The target, sporulation and cell division protein SsgA from Pseudonocardiaceae: MSEQPGTVEVSVTVGLRGPLSGPVPVRTDLRYDPSDPYAVTATFHHGRGEVSWIFARDLLADGLLAATGDGDLHISPMVESDVVLLVLTTPEGAAVMEASAEELAEFLDLSYEQVPPGDEWAQVDFEDELAKLVLGS

The starting design, a 79-residue minibinder: SGEEEMALIERLLKELRALALDFIDKRSVSPKNADRIVALTEELRELFKDSGEEDVLYALHLWKKIILVFTAVVAIPGQ

The two are predicted to dock like this:
């Protein structure tokens, strides 16, 4: 039986802020794959399409505690609220999402059960991946 | 021309491997080296895109993602 860490996938609903109305519900898939151990993926299903964002697991964890950001993604908890703001910036504009801190924390906890903080390096065979970067015969 | 393209690929792979080895050794990467790794992976992916070398393409993708995430740069939207 394999003891390899497994993928974590959960589905949550976040609120997309709009200029004319209250937040619009957006079905969102959160994914953590141990083979990409430093990253999490959020896939937002809105309208006719979907948008995926990949960002650091540590950025998400830090953002639950205090406003954190590094350009295109800013994460901040709202004062005395279970709400966390995710601000996603592209050349086309910014999207502001309202997410549940409790649900994000639960997702992180599930990911930590698979790959604890500090164990990310062990999940990648860097030498093997480097060895693949060669020309054929 | 095919010889010239192979020589370019070899040079870019050698540079990428050197930067990646430095990253592995130090478990850290400077902003300059991170930018260079990302640029190299993007150029190499374009050169390999129709090659059938799926393991190389995946490795290039993985290296780009690891470096971007390690430096806290947000990845590109999927649509």
């Amino acid at each position: 039986m394999s003891e390899q860490p497994g993928t974590v996938e959960v589905s949550v609903t976040v609120g997309l802020r709009g200029p004319l109305s209250g937040p619009v519900p957006v079905r969102t898939d959160l994914r953590y794959d141990p083979s990409d151990p430093y990253a999490v993926t959020a896939t937002f299903h809105h309208g006719r399409g979907e948008v995926s964002w990949i960002f650091a697991r540590d950025l998400l964890a830090d953002g639950l505690l205090a406003a954190t950001g590094d350009g295109d993604l800013h994460i901040s908890p709202m004062v005395e609220s279970d709400v966390v703001l995710l601000v996603l910036t592209t050349p086309e504009g910014a999207a502001v999402m309202e997410a549940s801190a409790e649900e994000l924390a639960e997702f992180l906890d599930l990911s930590y059960e698979q790959v604890p903080p500090g164990d990310e390096w062990a999940q990648v065979d860097f030498e093997d991946e480097l060895a693949k970067l060669v020309l054929g015969s | 021309s095919g010889e010239e393209e192979m020589a370019l690929i070899e040079r870019l792979l050698k540079e990428l491997r050197a930067l990646a080895l430095d990253f592995i050794d130090k478990r850290s990467v400077s902003p300059k080296n991170a930018d260079r790794i990302v640029a190299l992976t993007e150029e190499l992916r374009e050169l390999f895109k129709d090659s059938g070398e799926e393991d190389v393409l995946y490795a290039l993708h993985l290296w780009k993602k690891i470096i971007l995430v390690f430096t806290a740069v947000v990845a590109i939207p999927g649509q």

The site centred on the target's C-terminal stretch, where Trp121, Phe126, Leu130, Leu133 and Leu135 offered a hydrophobic surface to the binder's first helix. The binder's third helix shared that surface and reached across to target Asp36, Tyr38 and Ile54, while its tail lay by the strand carrying Ser52 and Trp53. All structures and effects on binding described here were computed, so they are plausible estimates rather than measurements.

The first design put valine in place of Arg27, and predicted affinity fell. From the loop after the first helix, the arginine had rested against target Trp121. With valine the binder could not be placed reliably, perhaps because a short, branched side chain could not reach the indole ring.

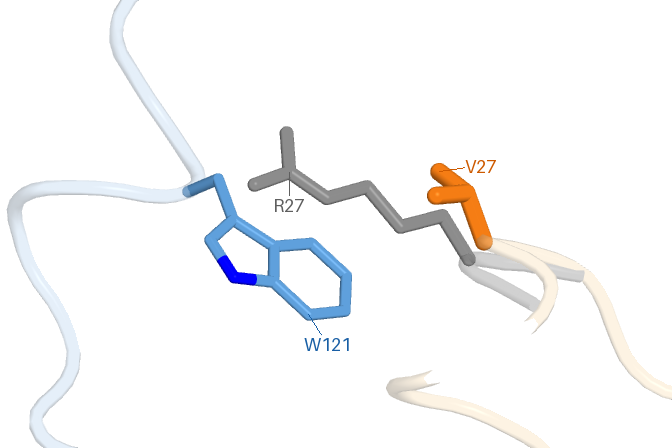
Valine (orange) in place of Arg27 (gray), overlaid on the starting pose beside target Trp121 (blue). In every panel, a dashed line is a polar contact in that particular model; some don't hold up in repeat predictions, and the text doesn't count them.

Proline in place of Leu16 was predicted to diminish binding. This first-helix leucine had met target Leu133, and no dependable complex emerged without it. Proline offers less hydrophobic reach and lacks the amide hydrogen a helix needs, and either could have mattered.

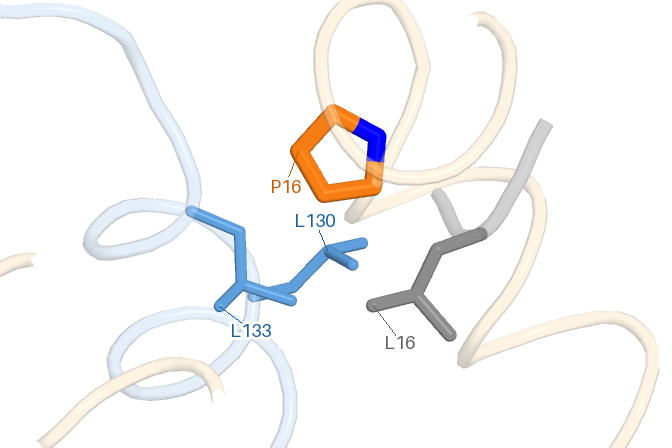
Proline in place of Leu16, overlaid on the starting pose near target Leu130 and Leu133.

With glycine in place of Arg27, the design was inferior by the score. No side chain remained to cover target Trp121, and the binding mode became uncertain. Together with valine, this suggested that the position needed length.

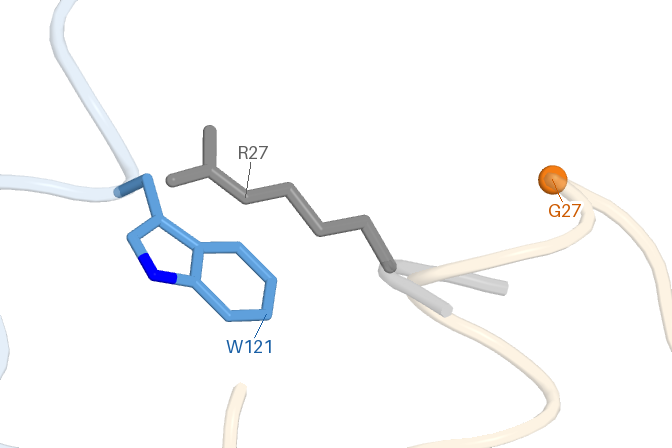
Glycine in place of Arg27, overlaid on the starting pose beside target Trp121.

Histidine in place of Trp63 made the modelled interface deteriorate. The third-helix tryptophan had spanned target Glu129, Leu130 and Leu133. The variant had no trustworthy placement, probably because a smaller, more polar ring could not cover that patch.

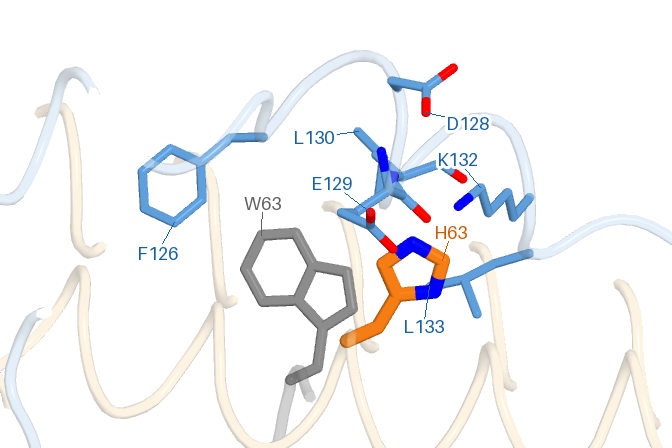
Histidine in place of Trp63, overlaid on the starting pose near target Glu129, Leu130 and Leu133.

Tryptophan in place of Pro77 lowered predicted affinity. The proline had tucked the binder's tail against target Trp53, whereas the variant's docking was unclear. Added bulk or a looser backbone may have been responsible.

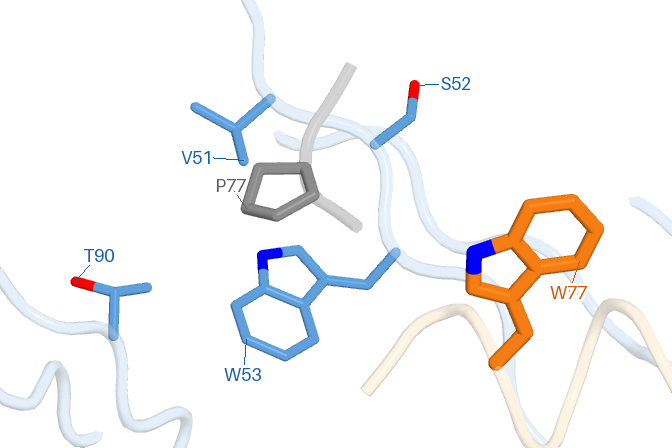
Tryptophan in place of Pro77, overlaid on the starting pose near target Ser52 and Trp53.

With tyrosine in place of Ala72, predicted affinity rose. In the loop after the third helix, alanine had made no consistent contact. Tyrosine lay against target Asp58, Leu59, Asp62 and Thr68, hydrogen-bonding to Asp62 and the backbone of Asp58. A ring tipped with a hydroxyl apparently suited this partly nonpolar, partly acidic patch. The design became the incumbent.

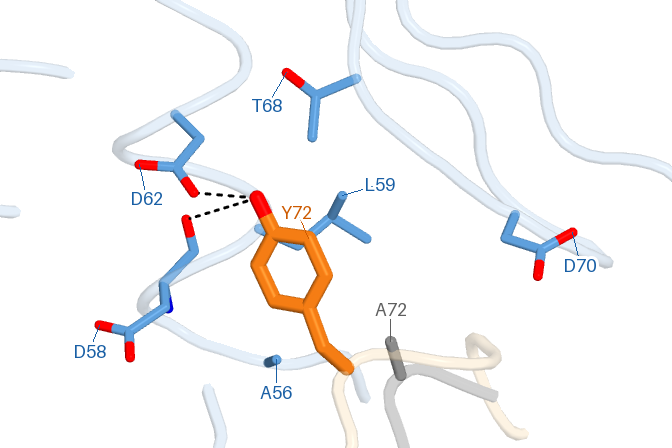
Tyrosine in place of Ala72, among target Asp58, Leu59, Asp62 and Thr68.

Histidine in place of Trp63, now alongside Tyr72, was predicted to diminish binding sharply. In the incumbent, the tryptophan both covered its patch and donated a hydrogen bond to the backbone of target Glu129. Histidine again left the complex unresolved, so the new loop contacts evidently could not compensate.

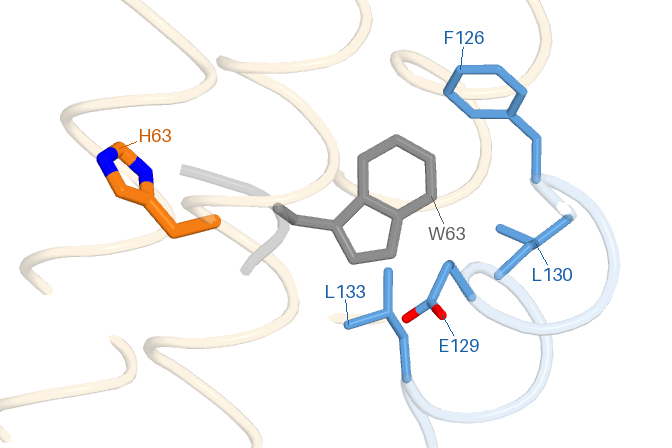
Histidine in place of Trp63, overlaid on the incumbent's pose near target Glu129, Leu130 and Leu133.

Tryptophan in place of Ala20 was far inferior by the score. This first-helix alanine had only grazed target Leu130 and Leu133, and the variant found no convincing fit. The light contact probably reflected a tight space with no room for an indole.

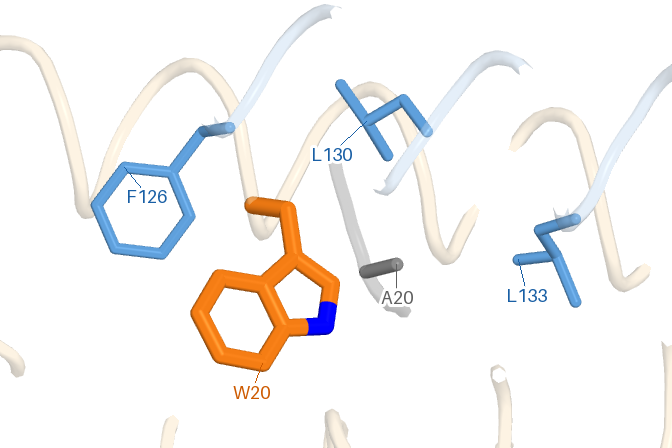
Tryptophan in place of Ala20, near target Phe126, Leu130 and Leu133.

When isoleucine stood in place of Arg27, predicted affinity fell steeply. Arginine's contact with target Trp121 gave way to an uncertain arrangement. Hydrophobicity alone seemed insufficient, since isoleucine, like valine and glycine, lacks the long reach and flat, charged tip that suit an aromatic face.

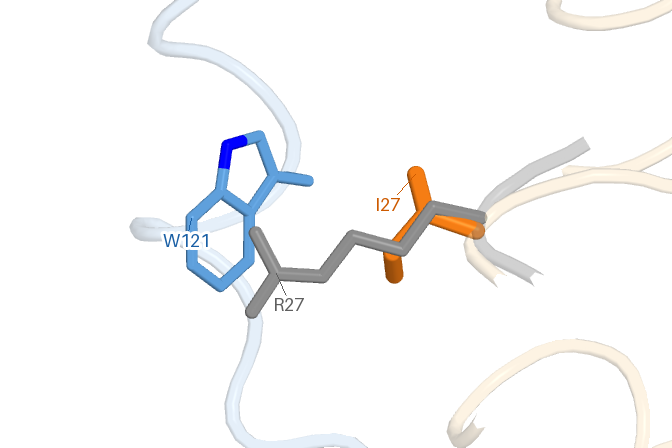
Isoleucine in place of Arg27, beside target Trp121.

Tyrosine in place of Phe23 caused the modelled interface to deteriorate severely. Late in the first helix, the phenylalanine had nestled against target Trp121 and Phe126. The variant could not be docked with confidence, suggesting that this aromatic patch tolerated a hydroxyl poorly.

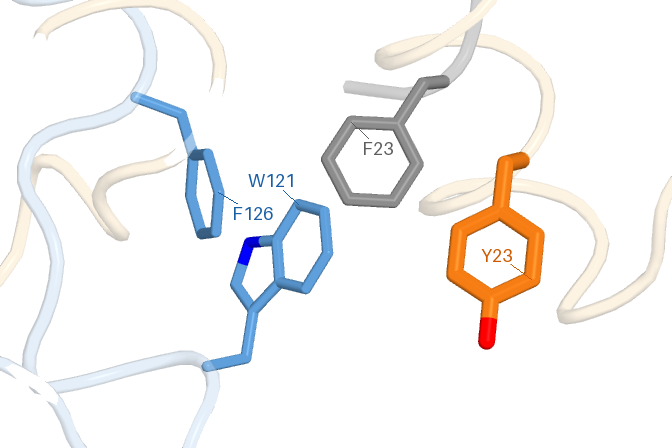
Tyrosine in place of Phe23, overlaid on the incumbent's pose beside target Trp121 and Phe126.

Arginine in place of Lys65 left predicted affinity essentially unchanged. Both residues formed a salt bridge from the third helix to target Asp36, so either positive group seemed adequate. Binder Ile66 gained contact with target Phe126 without evident benefit, and the incumbent kept its lysine.

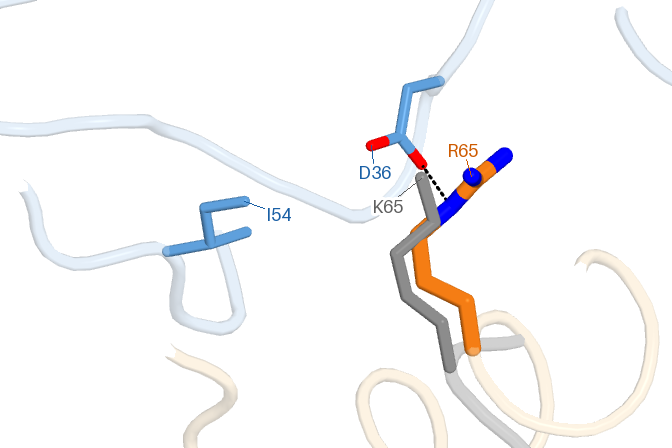
Arginine in place of Lys65, near target Asp36 and Ile54.

Phenylalanine in place of Leu62 was predicted to boost binding greatly. From the third helix, leucine had reached only target Glu129, while the ring also met Val124 and Phe126, plausibly filling out the hydrophobic core of the interface. Nearby, binder Ile66 settled against target Tyr38 and Phe126, and binder Lys65 drew against target Asp36. In the tail, Ala75 lost contact with target Trp53 and Leu73, and Ile76 lost a backbone hydrogen bond to target Ile54. The gains apparently outweighed these losses, and Phe62 joined Tyr72 in the incumbent.

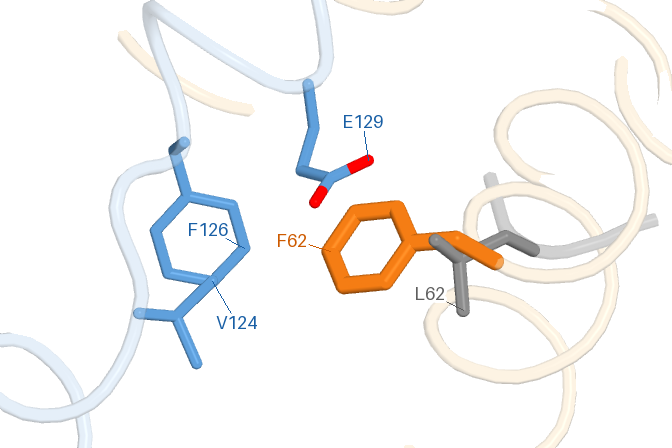
Phenylalanine in place of Leu62, against target Val124, Phe126 and Glu129.

On this background, proline in place of Leu16 made predicted affinity fall sharply. Proline merely brushed target Leu133, where leucine had fitted closely. Leu133 also lost its contact with binder Leu13 and its backbone hydrogen bond from binder Arg17, though it gained a contact with binder Ala59. The disturbance thus seemed to spread along the first helix.

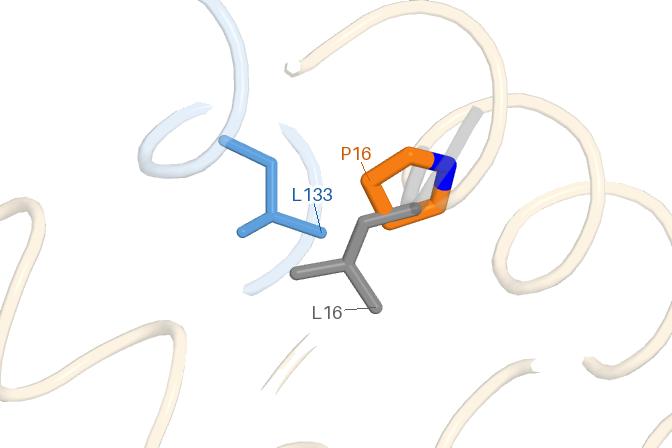
Proline in place of Leu16, beside target Leu133.

Tyrosine in place of Phe23, retried with Phe62 present, was far inferior by the score. The ring still met target Trp121 and Phe126, while in the tail Val74 parted from target Trp53 and Pro77 from target Ile54. The local contacts did not explain so large a drop, although burying a hydroxyl could have been costly.

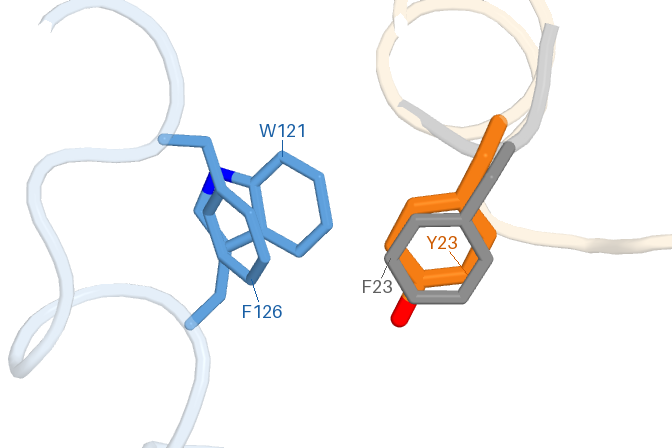
Tyrosine in place of Phe23, against target Trp121 and Phe126.

With serine in place of Leu16, the modelled interface deteriorated badly. Leucine had supported target Leu133, and the small polar replacement yielded no credible complex. Since serine and proline both fared poorly, the missing hydrophobic side chain probably mattered beyond any helix kink.

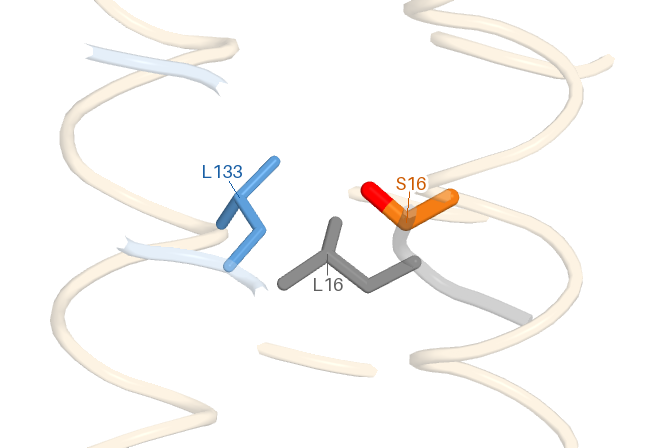
Serine in place of Leu16, beside target Leu133.

Asparagine in place of Lys65 was predicted to diminish binding. The salt bridge to target Asp36 disappeared, and contact with target Ile54 became marginal. Given that arginine had been tolerated, the position appeared to need a long, positively charged side chain.

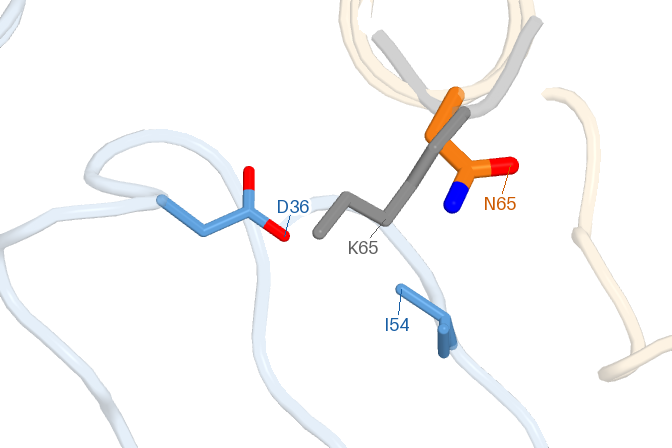
Asparagine in place of Lys65, near target Asp36 and Ile54.

Arginine in place of Val73 was superior by the score and was carried forward. This loop valine had only skimmed target Ile54 and Asp72, and arginine did likewise while also grazing Phe55. Such faint contacts did not explain the gain. Attraction to the acidic surface around target Asp72 was possible, but no salt bridge appeared.

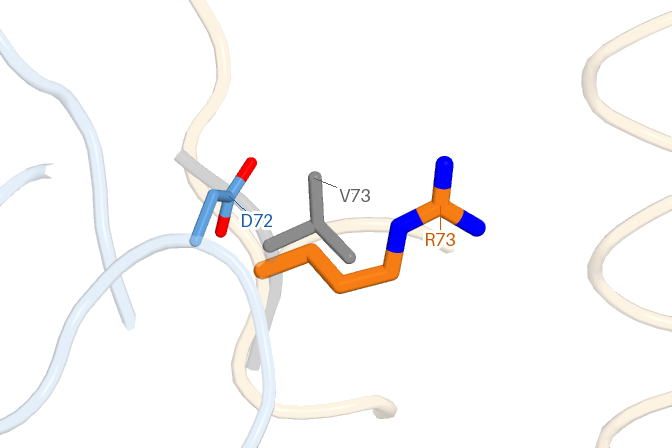
Arginine in place of Val73, near target Asp72.

With isoleucine in place of Phe23, predicted affinity fell. Phenylalanine had engaged target Trp121 and Phe126, but isoleucine kept only a slight touch on Trp121, and binder Ile66 also lost Phe126. A branched aliphatic group seemed unable to replace the flat, nonpolar ring.

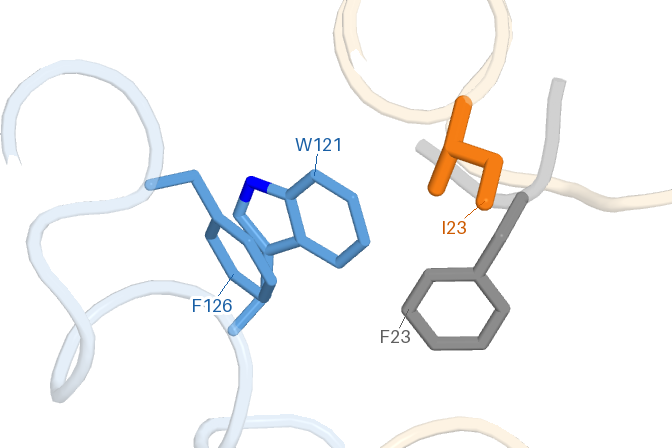
Isoleucine in place of Phe23, near target Trp121 and Phe126.

The best design overall carried Phe62, Tyr72 and Arg73, and was far superior to the start by the score: SGEEEMALIERLLKELRALALDFIDKRSVSPKNADRIVALTEELRELFKDSGEEDVLYALHFWKKIILVFTYRVAIPGQ

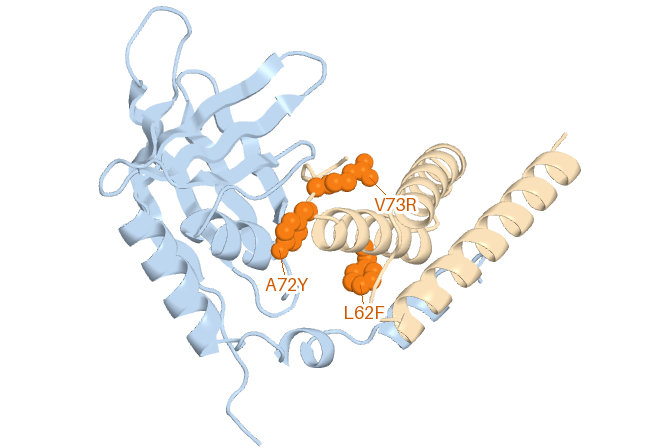
The final complex, with the target pale blue, the binder pale orange, and binder Phe62, Tyr72 and Arg73 as orange spheres.

The predictions favored a binder that covered the target's C-terminal hydrophobic surface with closely fitted side chains: leucine at 16 against target Leu133, phenylalanine at 23 against Trp121 and Phe126, phenylalanine at 62 against Val124 and Phe126, and tryptophan at 63 across Glu129, Leu130 and Leu133. Around that core they favored arginine at 27 on target Trp121, lysine or arginine at 65 for Asp36, and tyrosine at 72 for the patch around Leu59 and Asp62. Arginine was also preferred at 73, for less clear reasons. They argued against proline or serine at 16, tryptophan's bulk at 20 or 77, an added hydroxyl or a lost ring at 23, smaller side chains at 27 or 63, and a short, neutral residue at 65.